The site in front of us was an awkward mixture. One patch of the target's surface carries greasy and aromatic side chains, Tyr34, Phe36, Trp43, Phe92 and Ile94, and these reward a binder that buries water-shy groups. Set among them are two acids, Glu87 and Asp91, which call for positive charge or hydrogen bonds, and two basic residues, Lys96 and Arg113, which do not welcome more positive charge. A good binder has to satisfy both characters at once.

The target was a PH domain-like protein from Neocallimastigaceae, and the binder was a nanobody, a single antibody domain that reaches its target mainly through three loops, CDR1, CDR2 and CDR3. Every structure and every outcome here was computed by a model that judges predicted interfaces; nothing was measured. Residues are numbered sequentially along each chain, not by an antibody scheme.

Target sequence: MDTAQKHAINLSVLKRYDNSITTIIESSSHVVVYSFEPSLQTWKKKGIEGTMFIFRRTKEPTTGFLVMNRLTPDNLIVYITSNMEIEISGDFVIYKTADDDVNGLWIYEAKDRERVGALLQEYALKI

Starting nanobody: QVQLQESGGGLVQAGGSLRLSCAASGRTYSIIIVGWFRQAPGKEREFVAAINQIDGETNYADSVKGRFTISRDNAKNTVYLQMNSLKPEDTAVYYCAAKNSSRTESKYQYWGQGTQVTVSS

Structure prediction before any mutation:
Amino acid sequence: MDTAQKHAINLSVLKRYDNSITTIIESSSHVVVYSFEPSLQTWKKKGIEGTMFIFRRTKEPTTGFLVMNRLTPDNLIVYITSNMEIEISGDFVIYKTADDDVNGLWIYEAKDRERVGALLQEYALKI
Amino acid sequence: QVQLQESGGGLVQAGGSLRLSCAASGRTYSIIIVGWFRQAPGKEREFVAAINQIDGETNYADSVKGRFTISRDNAKNTVYLQMNSLKPEDTAVYYCAAKNSSRTESKYQYWGQGTQVTVSS
């Protein structure tokens, strides 16, 4: 099937989780989600890995990302708020939520890391 | 943002043992690799050992393999270098360094001030 058909199928799948999603901005085929445990000072896998989609939607926050989990039915969905801290650390795109939870996206494709990180930083900018 | 402080250096006789410590502070979640380097007088700084903070994978320079062991205590934000069977040629200033990438070609971004190790014959 062509790229446009795959895009439409992926969008319809995303809309099952959030029907306000209108657009897939970017994707990366193999992303593993980690969380940082401050008491142990270590990174731990969250049991979520699969294709990541950066999306736009009609509700605020208007952008977010989803990791389509291939391990269990429990996906990750994160809405990008203003002032969300995003750091690109070579192997990880690190994002920090408002409750000070620190999380990491391990992005298998090296060419995707800077692009994904830069997009997330752009959408988190405060104006 | 990340500060590294070495300790544990000193004078030791050939064949002896010494354990170096590297304590990290600041934004410690940014640290992916911690390594040890050394520089003897008149020589280039050289790689000694490194440990990956996520999976614990270790790498060693051939000159120290089997004699040195790198390890970590994440709860203390500390990486150790256990140095056994020390030789006079191990005499150097030992530096702790850290980087935010596991890629071999990436550069170490954070450096300690160094700790002197002197091995007498």
């Amino acid at each position: 099937m062509d790229t446009a058909q795959k895009h439409a199928i992926n969008l319809s799948v995303l809309k099952r989780y959030d029907n306000s999603i209108t657009t897939i901005i970017e994707s990366s085929s193999h992303v593993v989600v980690y969380s940082f445990e401050p008491s142990l000072q270590t990174w731990k896998k969250k049991g979520i890995e699969g294709t990541m989609f950066i999306f736009r939607r009609t509700k605020e926050p208007t952008t977010g990302f989803l990791v389509m989990n291939r391990l269990t039915p429990d996906n990750l969905i994160v809405y990008i708020t203003s002032n969300m801290e995003i750091e690109i650390s070579g192997d990880f795109v690190i994002y920090k939520t408002a409750d000070d939870d620190v999380n990491g996206l391990w992005i298998y494709e090296a060419k995707d890391r800077e692009r994904v990180g830069a997009l997330l930083q752009e959408y988190a900018l405060k104006i | 943002q990340v500060q590294l402080q070495e300790s544990g250096g000193g004078l030791v006789q050939a064949g002896g043992s010494l354990r170096l410590s590297c304590a990290a502070s600041g934004r410690t979640y940014s640290i992916i690799i911690v390594g040890w380097f050394r520089q003897a007088p008149g020589k280039e700084r050289e790689f000694v050992a490194a440990i990956n903070q996520i999976d614990g994978e270790t790498n060693y320079a051939d000159s120290v393999k089997g004699r040195f062991t790198i390890s970590r205590d994440n709860a203390k934000n500390t990486v150790y270098l256990q140095m056994n069977s020390l030789k006079p040629e191990d005499t150097a200033v030992y530096y702790c360094a850290a980087k935010n990438s596991s890629r071999t070609e990436s550069k170490y971004q954070y450096w300690g001030q160094g700790t002197q190790v002197t091995v007498s014959s």

In each round, one replacement was tried on the working design, the best version so far.

## Round 1: aspartate in place of Glu105

Glu105 sits in the nanobody's CDR3. Its replacement by aspartate was predicted to be harmless, with no real change in binding, and the working design stayed as it was. Neither side chain made a lasting contact with the target. Both are acidic and differ only slightly in length, so a neutral result is unsurprising.

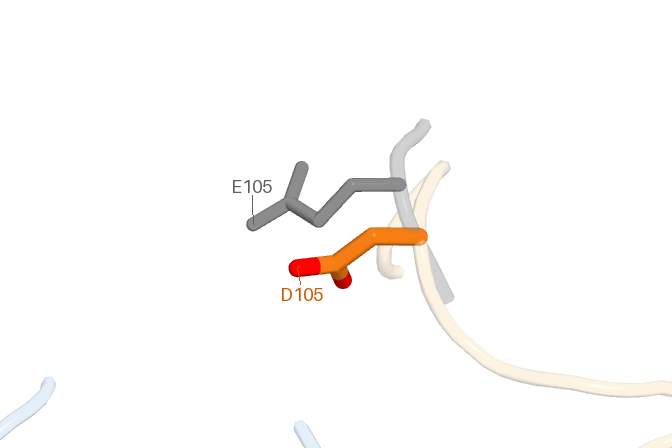
Aspartate in place of the nanobody's Glu105, with the old side chain in gray and the new one in orange; no target residue lies close enough to be drawn. Dashes in these pictures mark polar contacts in a single prediction; some don't hold up in repeat predictions, and the text doesn't count them.

## Round 2: lysine in place of Tyr29

Tyr29 is in CDR1. Putting lysine there was predicted to be harmful, so the tyrosine was kept. In the working design, its side chain lay against the target's Phe36, Trp43, Ile94 and Val102, while its backbone hydrogen-bonded to Trp43. With lysine, the model gave no pose reliable enough to read contacts from. The likely reason is that a charged, flexible chain is a poor substitute for an aromatic ring on such a greasy surface.

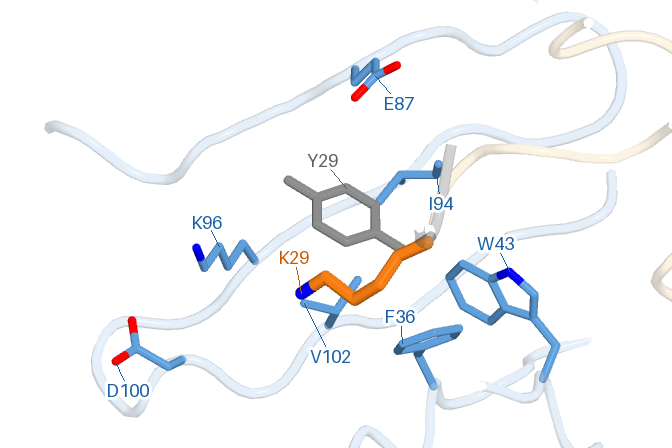
Lysine in place of the nanobody's Tyr29, laid onto the earlier pose, near the target's Phe36, Trp43, Ile94 and Val102.

## Round 3: phenylalanine in place of Ile54

Here a CDR2 residue went from one hydrophobic side chain to a larger one. Predicted binding was weaker, and Ile54 stayed. The isoleucine had nestled against the target's Tyr34, Trp43 and Phe92. The phenylalanine version yielded no trustworthy pose, so its contacts cannot be compared. Perhaps the extra bulk was hard to fit, since greasiness alone was not lacking.

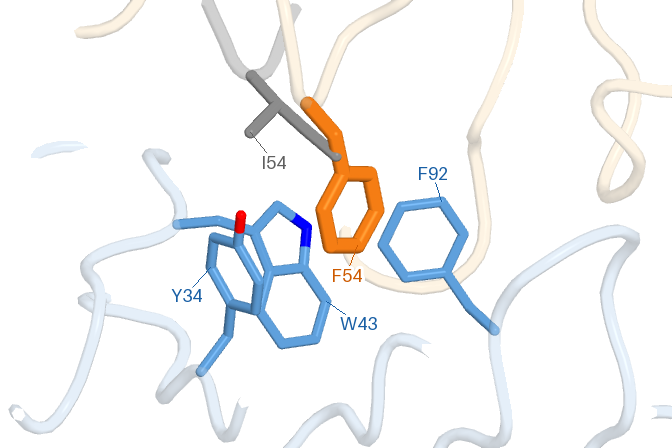
Phenylalanine in place of the nanobody's Ile54, near the target's Tyr34, Trp43 and Phe92.

## Round 4: glutamine in place of Asn100

Asn100 belongs to CDR3, and glutamine carries the same amide group on a longer chain. The replacement was expected to reduce affinity and was not adopted. Asn100 had rested against the target's Ser89; for glutamine, the model could not settle on a dependable pose. Because the chemistry is so similar, the added length is the natural suspect.

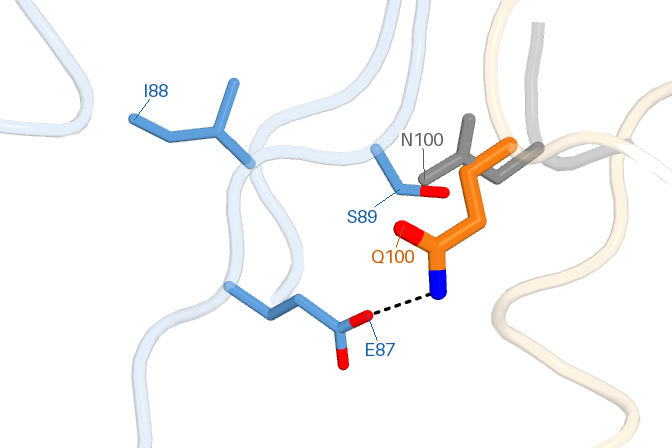
Glutamine in place of the nanobody's Asn100, near the target's Glu87, Ile88 and Ser89.

## Round 5: valine in place of Ile33

Ile33 lies in CDR1, and valine is a slightly smaller hydrophobic residue. This replacement was predicted to be helpful, and Val33 entered the working design. Neither residue held a steady contact with the target. The one visible gain was elsewhere, where the nanobody's Tyr29 now also lay against the target's Lys96. Whether that accounts for the improvement, the contacts do not say.

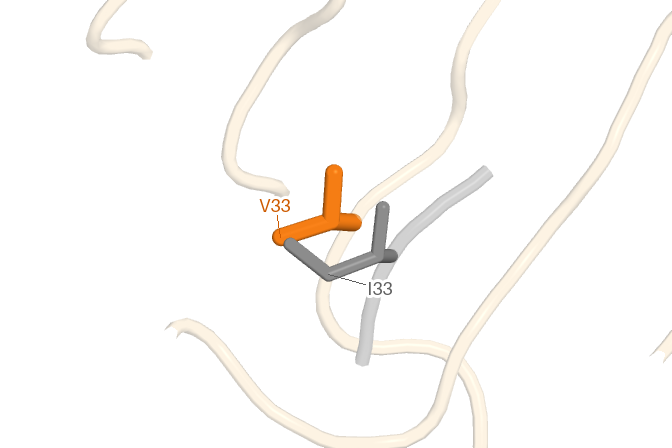
Valine in place of the nanobody's Ile33, with no target residue close enough to be drawn.

## Round 6: arginine in place of Asn100

Position 100 came up again, this time with a long, positively charged side chain. The modelled interaction became much weaker, and Asn100 remained. Its contact with the target's Ser89 had no readable counterpart, because the arginine version gave no reliable pose. As with glutamine, a longer side chain seems unwelcome here; the charge may have added to the trouble, but this round cannot separate the two.

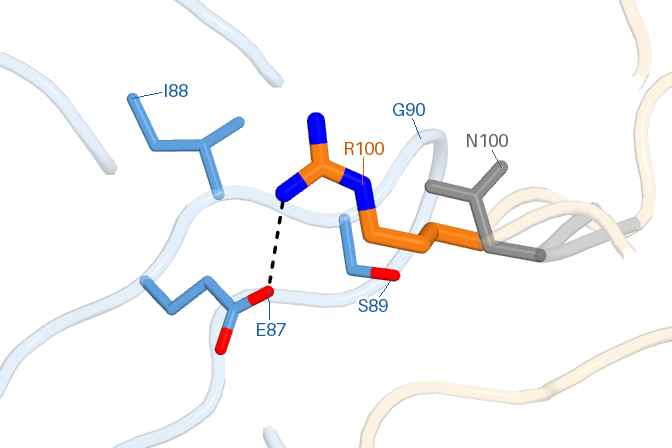
Arginine in place of the nanobody's Asn100, near the target's Glu87, Ile88, Ser89 and Gly90.

## Round 7: leucine in place of Ser30

Ser30 is a small polar residue in CDR1, and leucine is larger and hydrophobic. Predicted binding was much stronger, and Leu30 joined Val33 in the working design. The serine had made only marginal contact with the target's Glu87 and Ser89. Leucine's touch was also light, but it extended to Ile94. A greasy side chain near Ile94 is a sensible match, though such slight contacts hardly explain so large a gain.

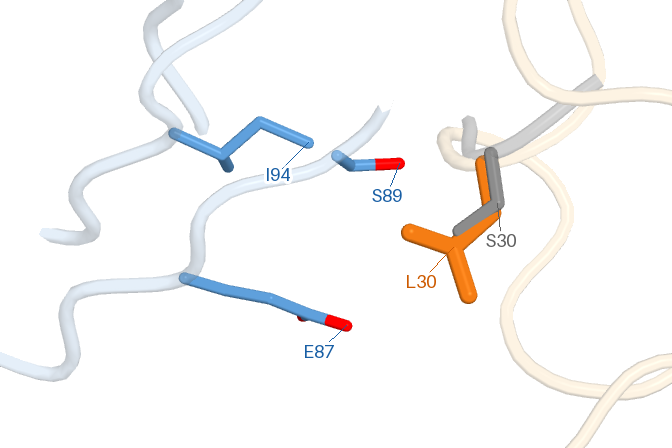
Leucine in place of the nanobody's Ser30, near the target's Glu87, Ser89 and Ile94.

## Round 8: glutamine in place of Tyr29

Glutamine, polar but uncharged, was now tested at Tyr29. It was predicted to be harmful, and the tyrosine was retained. The glutamine still lay against the target's Phe36 and Trp43, and kept the backbone hydrogen bond to Trp43. It lost the contacts with Ile94 and Val102, along with both the packing and the hydrogen bond to Lys96. A new contact between the nanobody's Asn74 and the target's Leu40 evidently did not make up for this. Without an aromatic ring, the residue probably covered too little of the surface.

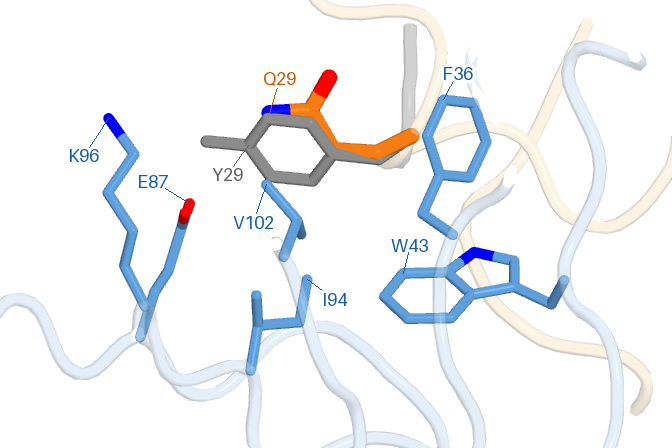
Glutamine in place of the nanobody's Tyr29, near the target's Phe36, Trp43, Ile94, Lys96 and Val102.

## Round 9: aspartate in place of Asn100

Aspartate is close to asparagine in size but carries a negative charge. The model saw essentially no difference in binding, and Asn100 was kept. In the working design, Asn100 now hydrogen-bonded to the target's Ser89. Aspartate packed against Ser89 instead and formed hydrogen bonds with the backbone of Gly90, through both its side chain and its own backbone. Elsewhere, the nanobody's Tyr29 gained a hydrogen bond to Glu87, and Ser101 packed against Gly90. One set of contacts appears to have been traded for another of similar worth.

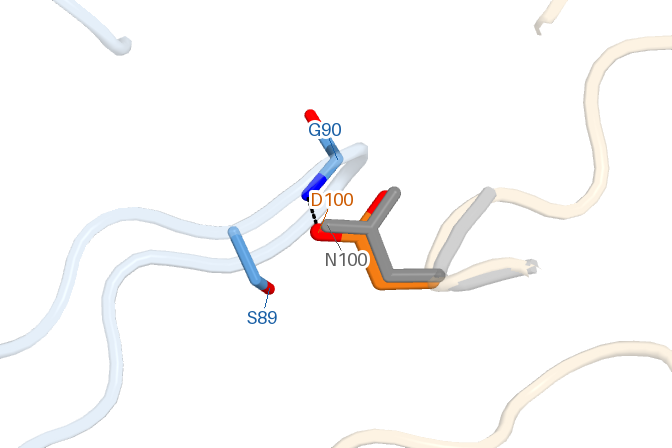
Aspartate in place of the nanobody's Asn100, near the target's Ser89 and Gly90.

## Round 10: tyrosine in place of Asn100

Next came a bulky aromatic at the same CDR3 position. Tyrosine was predicted to be severely harmful, and the working design was unchanged. The hydrogen bond from Asn100 to the target's Ser89 had no visible replacement, as the model offered no pose worth interpreting. Size again looks like the problem, in keeping with glutamine and arginine.

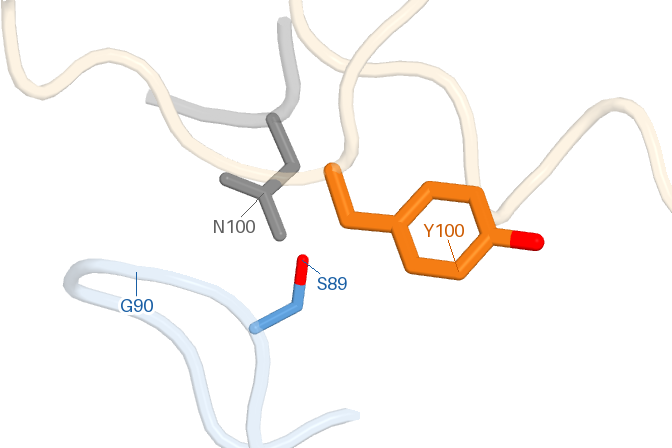
Tyrosine in place of the nanobody's Asn100, near the target's Ser89 and Gly90.

## Round 11: valine in place of Tyr29

Valine tested whether a small greasy residue could do the work of Tyr29. The modelled interaction got weaker, so Tyr29 stayed. Valine kept the packing against the target's Phe36 and Trp43 and the backbone hydrogen bond to Trp43, but lost the contacts with Ile94, Lys96 and Val102. The nanobody's Ser102 also lost its hydrogen bond to Asp91. Hydrophobic character alone, it seems, does not replace the broad ring.

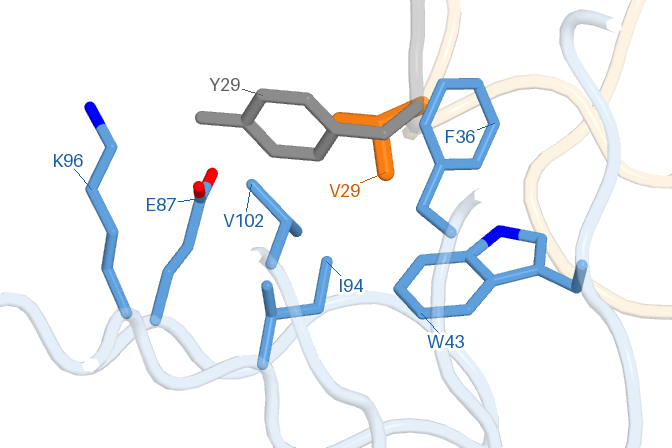
Valine in place of the nanobody's Tyr29, near the target's Phe36, Trp43, Ile94, Lys96 and Val102.

## Round 12: histidine in place of Arg27

Arg27, in CDR1, is positively charged, whereas histidine is mostly neutral near physiological pH. The change was expected to reduce affinity, and the arginine was kept. Arg27 had formed a salt bridge with the target's Glu87; His27 made no steady contact at all. Loss of that charge pairing is the likely cause.

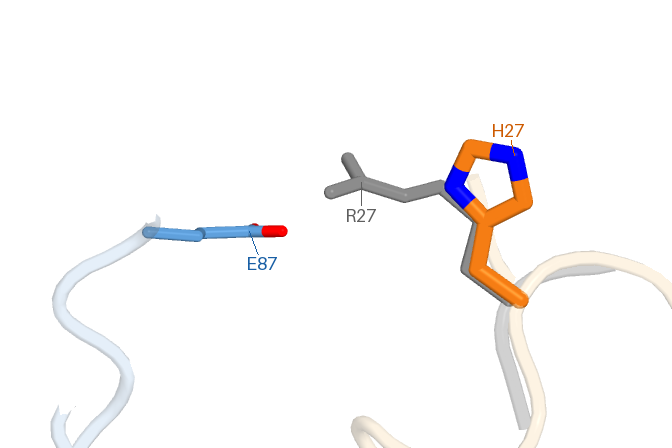
Histidine in place of the nanobody's Arg27, near the target's Glu87.

## Round 13: threonine in place of Gln53

In CDR2, threonine is shorter than glutamine, though still polar. Binding was predicted to be stronger, and Thr53 was carried forward with Val33 and Leu30. The listed contact was the same before and after, a hydrogen bond from the residue's backbone to the target's Thr42. The contacts therefore leave the gain unexplained.

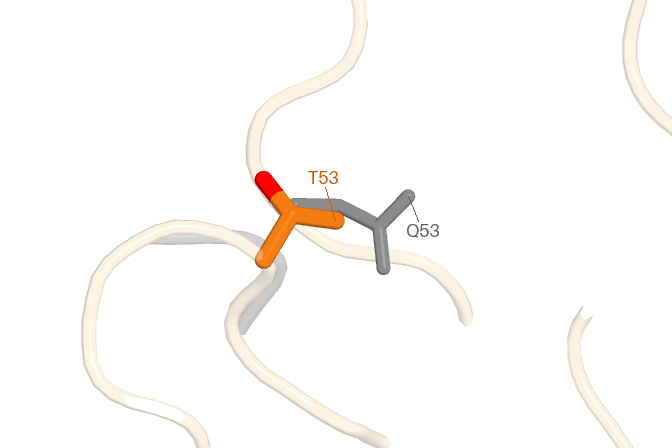
Threonine in place of the nanobody's Gln53, with no target residue close enough to be drawn.

## Round 14: alanine in place of Ser102

This replacement removed a hydroxyl group from CDR3. It was predicted to be harmless, making no clear difference, and Ser102 remained. The serine side chain had hydrogen-bonded to the target's Asp91. Alanine cannot do that, but its backbone formed a hydrogen bond to the same residue, which may have covered the loss.

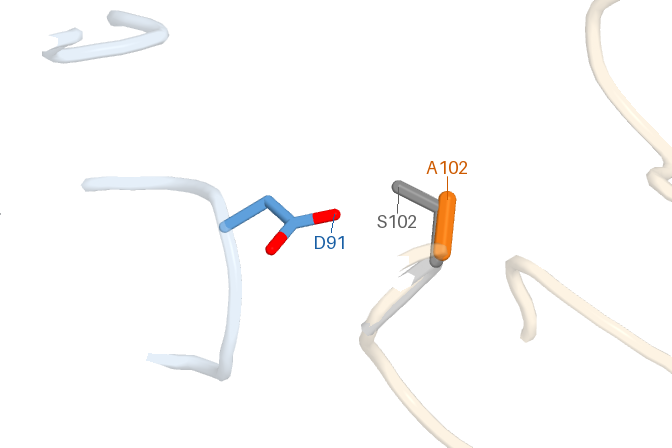
Alanine in place of the nanobody's Ser102, near the target's Asp91.

## Round 15: threonine in place of Ser101

Threonine keeps serine's hydroxyl and adds a methyl group. Predicted affinity stayed about level, and the working design kept Ser101. Both residues hydrogen-bonded to the target's Asp91, so the extra methyl apparently neither helped nor hindered.

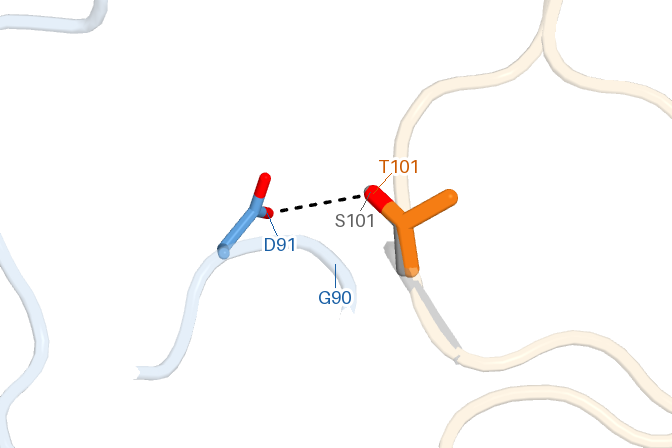
Threonine in place of the nanobody's Ser101, near the target's Gly90 and Asp91.

## Round 16: aspartate in place of Asn100, again

The earlier aspartate replacement returned, now alongside Thr53. Once more, it was predicted to be neutral, and Asn100 stayed. The exchange of contacts was familiar: the hydrogen bond to the target's Ser89 gave way to packing there and hydrogen bonds with the backbone of Gly90. This time the nanobody's Arg103 also reached the Gly90 backbone, without a discernible benefit.

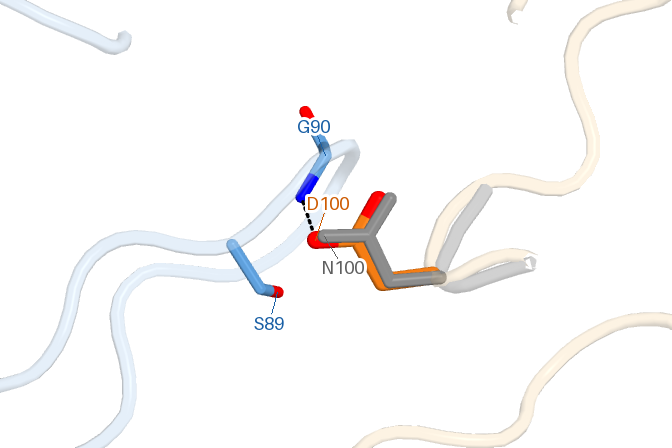
Aspartate in place of the nanobody's Asn100 in the updated working design, near the target's Ser89 and Gly90.

## Round 17: glutamate in place of Gly56

Gly56, in CDR2, has no side chain to offer, while glutamate brings length and negative charge. The replacement was predicted to make no meaningful difference and was not taken up. Neither residue had a steady contact with the target, which fits a neutral result.

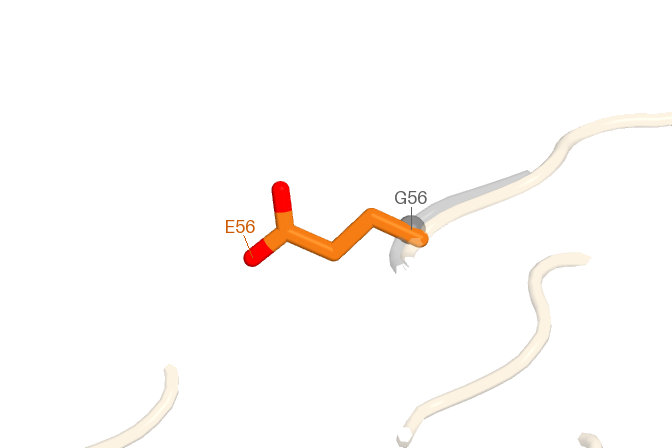
Glutamate in place of the nanobody's Gly56, with no target residue close enough to be drawn.

## What this target wants

The best design overall was the one holding Leu30, Val33 and Thr53, and its predicted binding was much stronger than that of the starting nanobody.

Final nanobody: QVQLQESGGGLVQAGGSLRLSCAASGRTYLIIVVGWFRQAPGKEREFVAAINTIDGETNYADSVKGRFTISRDNAKNTVYLQMNSLKPEDTAVYYCAAKNSSRTESKYQYWGQGTQVTVSS

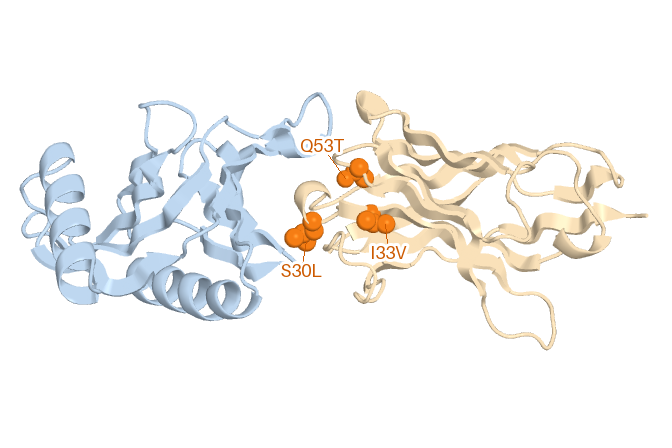
The whole final complex, with the target in pale blue, the nanobody in pale orange and the side chains that differ from the start shown as orange spheres.

The predictions favor a broad aromatic at position 29, where tyrosine spans the target's Phe36, Trp43, Ile94 and Val102 and also reaches Lys96. Lysine, glutamine and valine all fell short. Position 27 favors a positive charge to pair with Glu87. At position 54, isoleucine suits the surface of Trp43 and Phe92, and the larger phenylalanine was disfavored.

Position 100 favors a compact polar residue beside Ser89 and Gly90. Asparagine and aspartate were interchangeable there, while glutamine, arginine and tyrosine are best avoided. Positions 101 and 102 both meet Asp91 through hydrogen bonds, yet they tolerated the small changes tried.

Leucine at 30 brought the largest predicted gain, which suggests that a hydrophobic residue near Ile94 is worth having. Valine at 33 and threonine at 53 were also favored, but their contacts do not show why, so they are better treated as observations than as rules.